Researcher: The surface this binder covers is mostly helical, with nonpolar side chains among scattered charged and polar ones. It belongs to an HTH-type transcriptional regulator from Candidatus Altarchaeota, possibly one domain of the protein.

The target sequence is: MGKYNILNILNFQKKINIKKMEAIEEEFTEFFKILAKTYNVGDLQATVLSILYLEPKDMAMEEITEKTGYSLASISNTMKMLVALGIVRRVKKPGTKKVFFYMEKDLMRLNKNKIKAAYEHIIEPGKQMLPKIIEKYRNKVTDEKSKKKLMIIENYYFQMIQFDELLREMDKRLEQMSAENIKRLNI

The starting 93-residue minibinder is: MVIYFIKFDIIEHEAKKSKKAKKKGKKQAKEFFKALQKEAKSYRKALKKELKKLKKAGKGNSEEGKRVKQSIKDVKLFVKYAKFLDEQFMSSS

Modelled complex:
Amino acid sequence: MGKYNILNILNFQKKINIKKMEAIEEEFTEFFKILAKTYNVGDLQATVLSILYLEPKDMAMEEITEKTGYSLASISNTMKMLVALGIVRRVKKPGTKKVFFYMEKDLMRLNKNKIKAAYEHIIEPGKQMLPKIIEKYRNKVTDEKSKKKLMIIENYYFQMIQFDELLREMDKRLEQMSAENIKRLNI
Amino acid sequence: MVIYFIKFDIIEHEAKKSKKAKKKGKKQAKEFFKALQKEAKSYRKALKKELKKLKKAGKGNSEEGKRVKQSIKDVKLFVKYAKFLDEQFMSSS
Repeated sequence: MGKYNILNILNFQKKINIKKMEAIEEEFTEFFKILAKTYNVGDLQATVLSILYLEPKDMAMEEITEKTGYSLASISNTMKMLVALGIVRRVKKPGTKKVFFYMEKDLMRLNKNKIKAAYEHIIEPGKQMLPKIIEKYRNKVTDEKSKKKLMIIENYYFQMIQFDELLREMDKRLEQMSAENIKRLNI
Repeated sequence: MVIYFIKFDIIEHEAKKSKKAKKKGKKQAKEFFKALQKEAKSYRKALKKELKKLKKAGKGNSEEGKRVKQSIKDVKLFVKYAKFLDEQFMSSS
């Protein structure tokens, strides 16, 4: 008669709840699907993002498949894409072969990471290379076609500098918004 | 706004797979930037209307007024940023 105590009941209910979405997760997912439909983002991606965003800890691939009801193959492919895009982080834990995933909760930081990548891979290489190319050929181009090509390169460089200023302004604003969000959480 | 940038990232990822996928991705990105501009225009209009109400009440320089002014600036900045992403994508070969 002592088989069922409150701890055993709570543990059993935890196991059952792992297999499907909680009511709050379902409601947030339906909201997020409405937003996603406006931008033609599929239900699979929207559901996965919603569940991961709400999960305070990392989540195993098996748990994602159980909560969403999508196939393991579909979830695996989606997670590979989301990790490649930097939206979701893959977490490997000692003592298991399972792969876990975590989504950043500060949405401003997700945007900052995209700006950082654009700066490192696009803007910074242009700032290092284009002044050297322009200087090298300034006195070497003699025909009108080559002079026009150099002018186009110079104009591209000036536009890149304007965009660098825009990216810096955006980054600064995102940092301020992130700090505001952290402050609200502490109040 | 976050769902917009996630979708744009997906478009960029898919576009790298083939020449046909790149053409489709450019069309999709153009459509999403157009939708962003329309939503931003509508939102800025509502914010300007709210700011006008606050100014009539003598609250243009209140905390509420400052927040509305900043929101108008933020929408402009985010649209400029989205335009850059669209132009970078459109110019890729």

Modeller: The structures and binding effects discussed here may be plausible, but all are computed, not measured.

Researcher: Tyr81, in the binder's third helix, rests against the target's Ile115, Leu167 and Met170. What does Y81R do?

Modeller: It is predicted to be damaging, and the starting design remains the current lead. No reliable bound arrangement emerges, probably because a charge is costly among those nonpolar side chains.

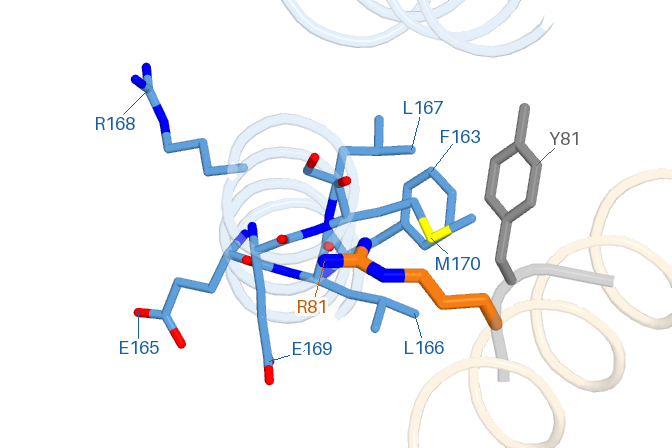
Y81R is overlaid on the earlier pose near target Leu167 and Met170, with the old side chain gray, the new one orange and target residues blue. Dashes in these pictures mark polar contacts in a single prediction; some don't hold up in repeat predictions, and the text doesn't count them.

Researcher: Further along that helix, Gln88 has no consistent partner on the target. What about Q88L?

Modeller: The replacement is predicted to be tolerated, but is not kept. Leucine reaches target Ile122, and binder Tyr4 gains a hydrogen bond to target Tyr39, though these additions bring no clear benefit.

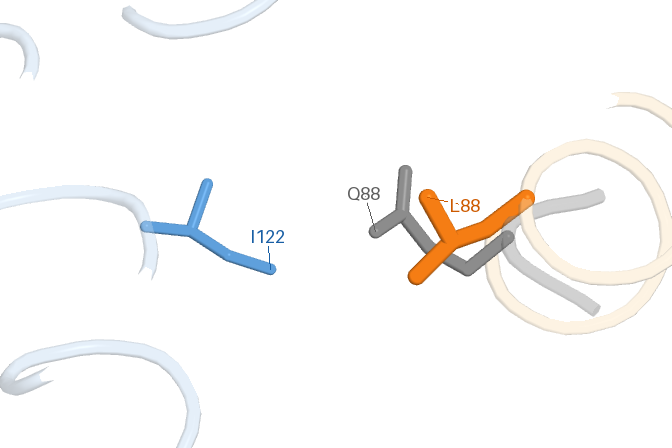
Q88L is shown beside target Ile122.

Researcher: Ile3 in the binder's first helix touches target Phe32, Ala36 and Tyr39, while Glu39 in its second helix hydrogen-bonds to that tyrosine. How do I3L and E39D fare together?

Modeller: The modelled interaction is about as strong, so the current lead stays. Leu3 trades target Ala36 for Leu35, the shorter Asp39 makes no lasting contact, and binder Phe78 leaves target Met170 and Met177. The glutamate's hydrogen bond seems dispensable here.

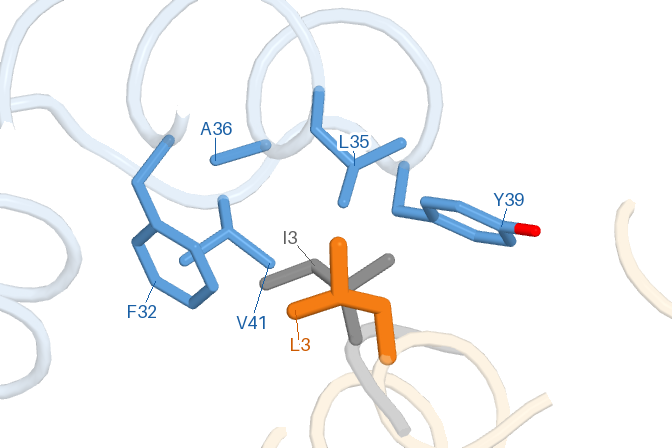
I3L is shown among target Phe32, Leu35, Ala36 and Tyr39.

Researcher: And I3L alone, at that same patch?

Modeller: Again, predicted binding is essentially unchanged, and isoleucine stays. Leu3 and Phe78 shift their contacts as before, and binder Tyr81 also loses target Met170. The patch apparently accepts either branched nonpolar side chain.

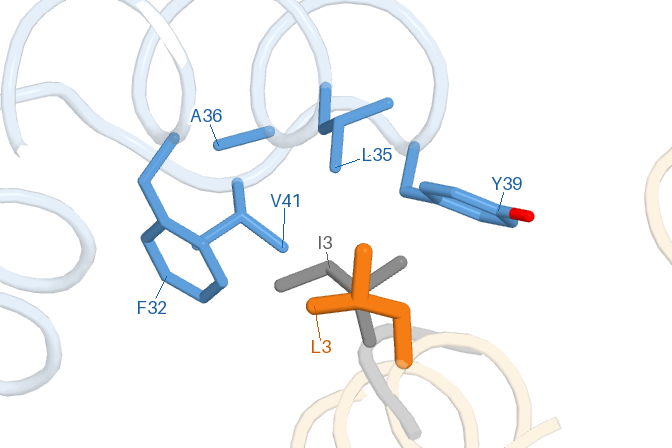
I3L appears with target Phe32, Leu35, Tyr39 and Val41.

Researcher: Asp74, in the binder's third helix, lies against target Arg173 and forms a salt bridge with it. What happens with D74G?

Modeller: The modelled interaction gets weaker, and the variant is dropped. Its placement is uncertain. Glycine removes the charged partner and tends to loosen helices, and either could contribute.

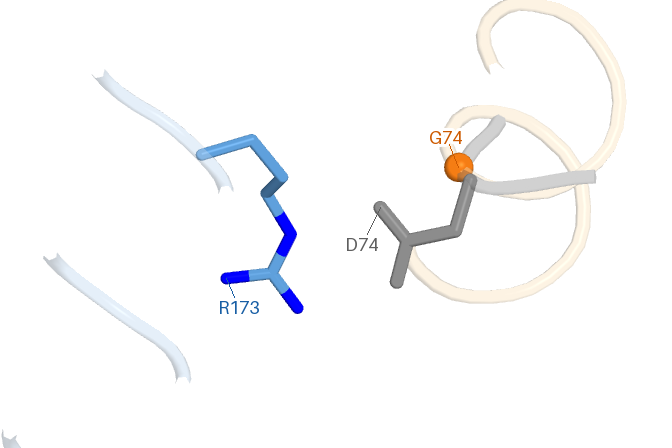
D74G is overlaid on the earlier pose beside target Arg173.

Researcher: On that helix, Leu77 touches target Glu169, Met170 and Arg173, and binder Phe84 meets target Phe163. What about L77F with F84Y?

Modeller: This variant is expected to be a weaker binder and is set aside. It has no dependable docked structure. A bulkier ring at 77 might crowd the interface, or the new hydroxyl at 84 might be hard to bury, but their effects cannot be separated.

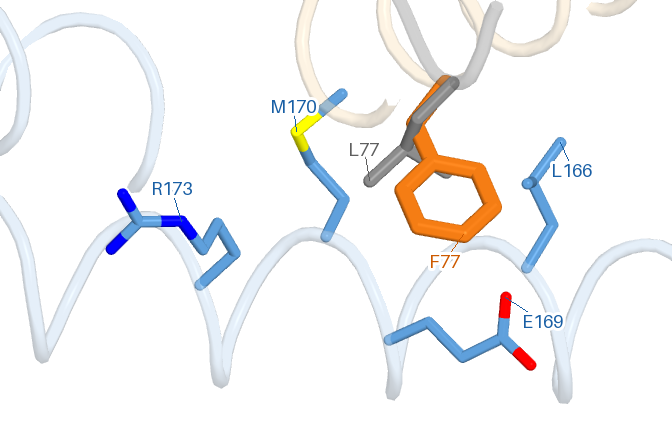
L77F is shown with target Leu166, Glu169, Met170 and Arg173.

Researcher: Back at binder Asp74, the partner of target Arg173, what does D74Q do?

Modeller: It is predicted to be damaging, so aspartate stays. The binding mode is again unresolved. Glutamine suits helices but is neutral, which makes the missing negative charge the likelier explanation for both replacements.

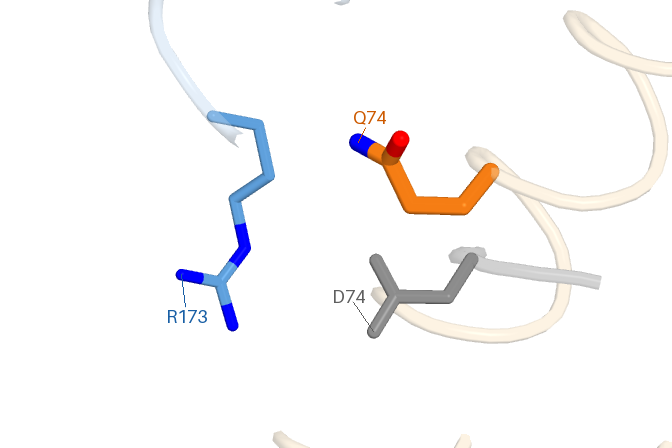
D74Q is shown beside target Arg173.

Researcher: Phe5, in the binder's first helix, only grazes target Asn111. How does F5I compare?

Modeller: Predicted binding holds level, and the replacement is not adopted. Isoleucine sits more fully against Asn111, but a nonpolar group may gain little from that polar neighbour.

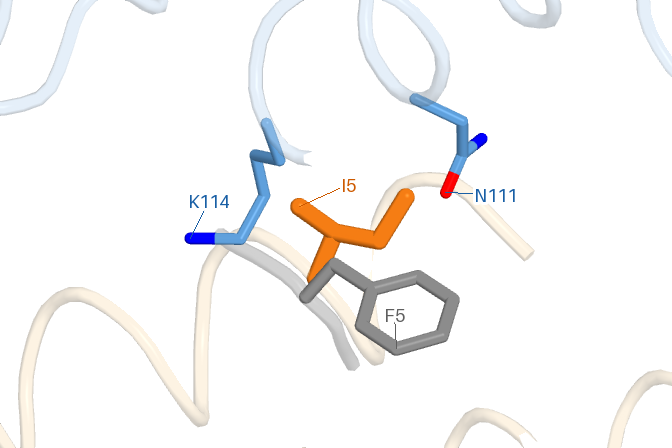
F5I is shown near target Asn111 and Lys114.

Researcher: The binder's Ile6, in helix one, touches target Ile87, and its Lys80, in helix three, touches target Leu166. What comes of I6F with K80Y?

Modeller: The modelled interaction gets weaker, and neither is kept. With no trustworthy pose, contacts cannot explain why. Either new ring might be too bulky for its site.

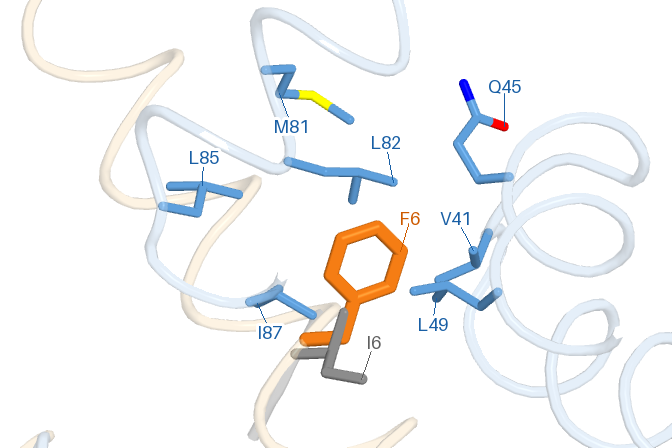
I6F is shown among target Leu49, Met81, Leu85 and Ile87.

Researcher: Asp9, in the binder's first helix, touches target Leu85 and Lys114, forming a salt bridge with the lysine. What about D9F?

Modeller: It is predicted to be advantageous, and this variant becomes the current lead. Phe9 keeps both neighbours without the salt bridge. Binder Tyr81 now touches and hydrogen-bonds to target Asn111, and binder Phe84 reaches target Leu167. Covering Leu85 and the lysine's hydrocarbon stem with a ring is probably worth more than the charge pair.

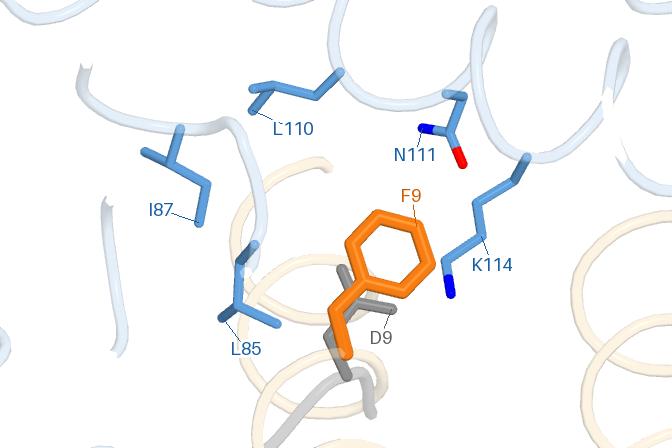
D9F is shown with target Leu85, Leu110 and Lys114.

Researcher: The binder's own Phe32, in its second helix, leans on target Tyr39. What does F32V do?

Modeller: The variant is expected to be a much stronger binder and takes over as the current lead, with D9F retained. Val32 still touches Tyr39, which gains packing from binder Ala35 and a hydrogen bond from binder Glu39. Binder Ile3 also regains target Ala36. The smaller side chain may let the surrounding helices settle closer.

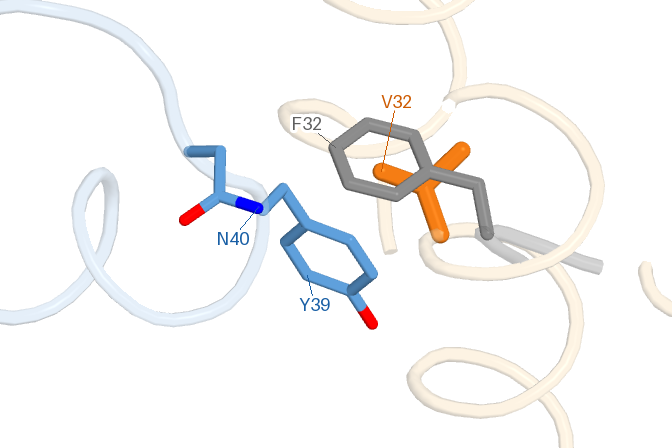
F32V is shown beside target Tyr39 and Asn40.

Researcher: Tyr4, in the binder's first helix, also contacts target Tyr39. How does Y4A fare?

Modeller: The modelled interaction gets weaker, so tyrosine stays. Alanine still touches Tyr39, but binder Phe5, Asp74 and Phe84 lose packing against target Asn111, Arg173 and Ala118, respectively. The large ring may help orient the whole binder.

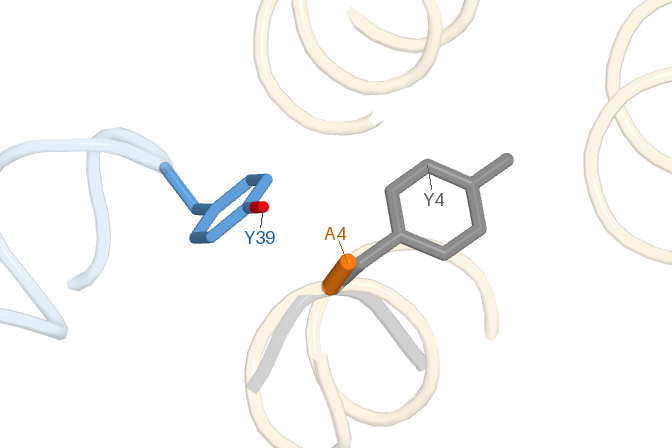
Y4A is shown beside target Tyr39.

Researcher: Binder Ile3 now nestles among target Phe32, Leu35, Ala36 and Tyr39. What about I3K?

Modeller: It is predicted to be severely damaging and is discarded. No convincing complex emerges. Since leucine is tolerated here, the likely problem is putting a charge into a nonpolar patch.

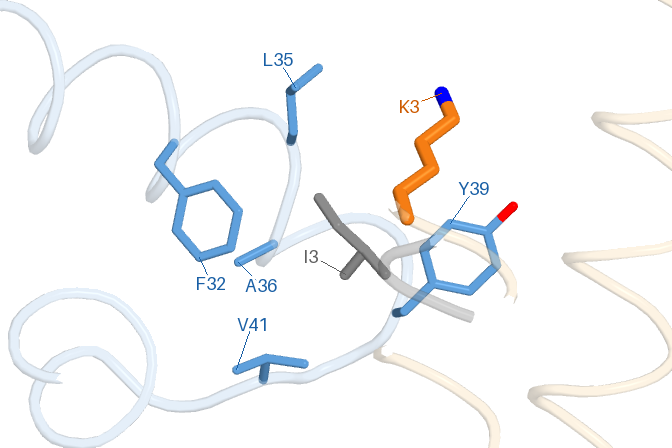
I3K is overlaid on the earlier pose among target Phe32, Leu35, Ala36 and Tyr39.

Researcher: Binder Tyr81 now touches target Asn111, Ile115, Leu167 and Met170, with a hydrogen bond to the asparagine. What does Y81W do?

Modeller: It is predicted to be tolerated, without displacing the current lead. Tryptophan preserves those contacts and adds target Lys114. Binder Leu36 gains target Tyr39, while binder Phe84 loses target Leu167. The site seems to suit either aromatic hydrogen-bonding side chain better than charged arginine.

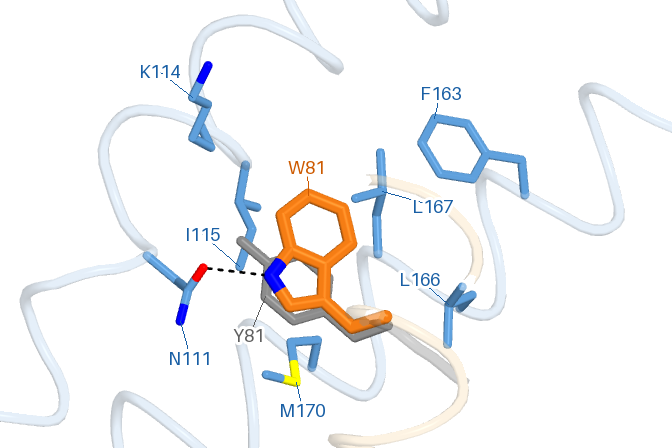
Y81W is shown with target Asn111, Lys114, Ile115, Leu167 and Met170.

Researcher: His13, in the binder's first helix, touches target Met81 and Leu85, while binder Lys80 rests on target Leu166. What about H13Y with K80R?

Modeller: The modelled interaction gets stronger, and both join the current lead. Tyr13 keeps its neighbours and adds target Ala84, while Arg80 keeps Leu166 and forms a salt bridge with target Glu169. Broader packing, the charge pair or both could be responsible.

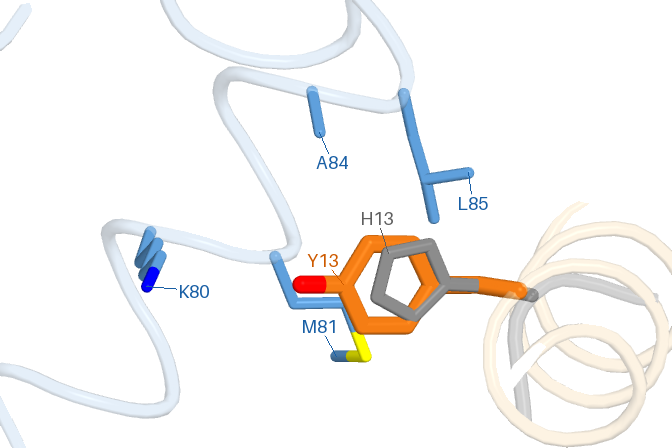
H13Y is shown with target Met81, Ala84 and Leu85.

Researcher: Lys7, in the binder's first helix, touches target Tyr39, Asn40 and Val41 and hydrogen-bonds to the Asn40 backbone. What if K7F comes with R80E, replacing the arginine that meets target Leu166 and Glu169?

Modeller: That variant is expected to be a far weaker binder and is rejected. Phe7 spreads across target Phe32, Leu35, Ala36, Tyr39 and Val41 but loses the hydrogen bond. Glu80 keeps Leu166 without the salt bridge. Among other shifts, binder Ile3 loses target Ala36 and binder Phe9 loses target Leu110. The lost polar contacts, or repulsion from Glu169, may outweigh the added packing, though neither replacement can be blamed alone.

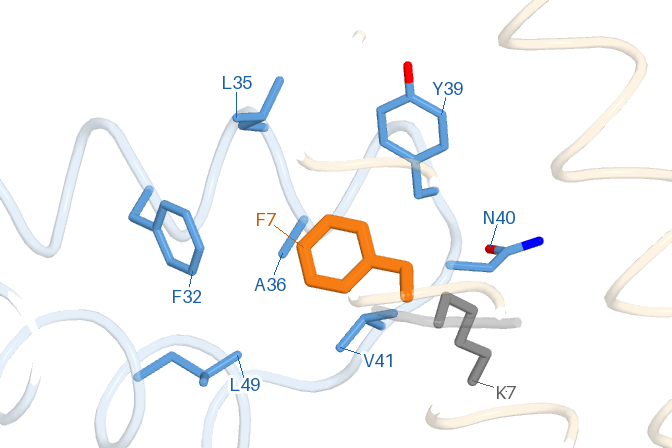
K7F is shown among target Phe32, Leu35, Tyr39, Asn40 and Val41.

Researcher: In the binder's third helix, Leu77 lies against target Glu169, Met170 and Arg173, and the binder's Leu85 touches target Lys114. How do L77D and L85R fare?

Modeller: Together they are predicted to be highly damaging, and the current lead stands. The binder cannot be placed with confidence. Each swaps a nonpolar side chain for a charge near a like charge on the target, so either could be the cause.

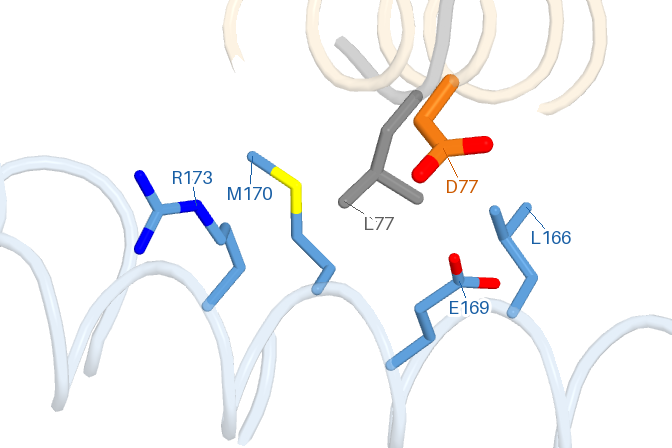
L77D is overlaid on the earlier pose near target Glu169, Met170 and Arg173.

Researcher: Which design is best overall?

Modeller: The one carrying D9F, H13Y, F32V and K80R. It is expected to be a much stronger binder than the starting design, and its interface is predicted with confidence.

Its sequence is: MVIYFIKFFIIEYEAKKSKKAKKKGKKQAKEVFKALQKEAKSYRKALKKELKKLKKAGKGNSEEGKRVKQSIKDVKLFVRYAKFLDEQFMSSS

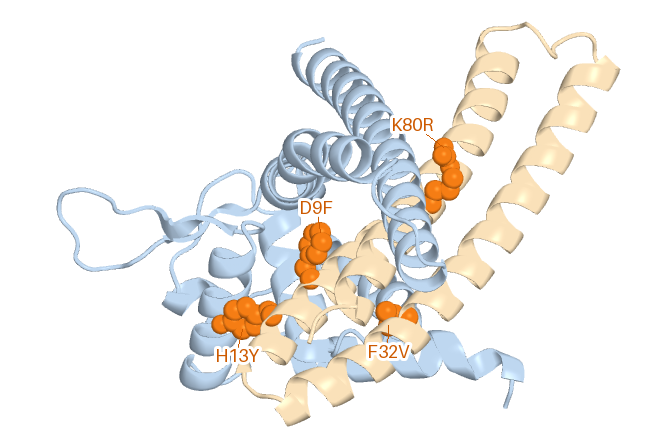
The whole final complex shows the target in pale blue and the binder in pale orange, with side chains that differ from the start as orange spheres.

Researcher: What does this target want from a binder?

Modeller: On the binder's first helix, the predictions favor a branched nonpolar residue at 3, tyrosine over alanine at 4, and phenylalanine at 9 against target Leu85 and Lys114. On the second, they favor compact valine at 32 beside target Tyr39. On the third, they favor aspartate at 74 facing target Arg173, and tyrosine or tryptophan at 81. Binder Tyr13 and Arg80 are supported as a pair, and the case for keeping binder Ile6, Lys7, Leu77, Phe84 and Leu85 also rests on paired replacements.

The predictions argue against positive charges at binder positions 3 and 81, against neutralizing 74 and, less certainly, against placing like charges opposite target Glu169 or Lys114. They favor side chains matched in size and chemistry to each patch over simply adding contacts.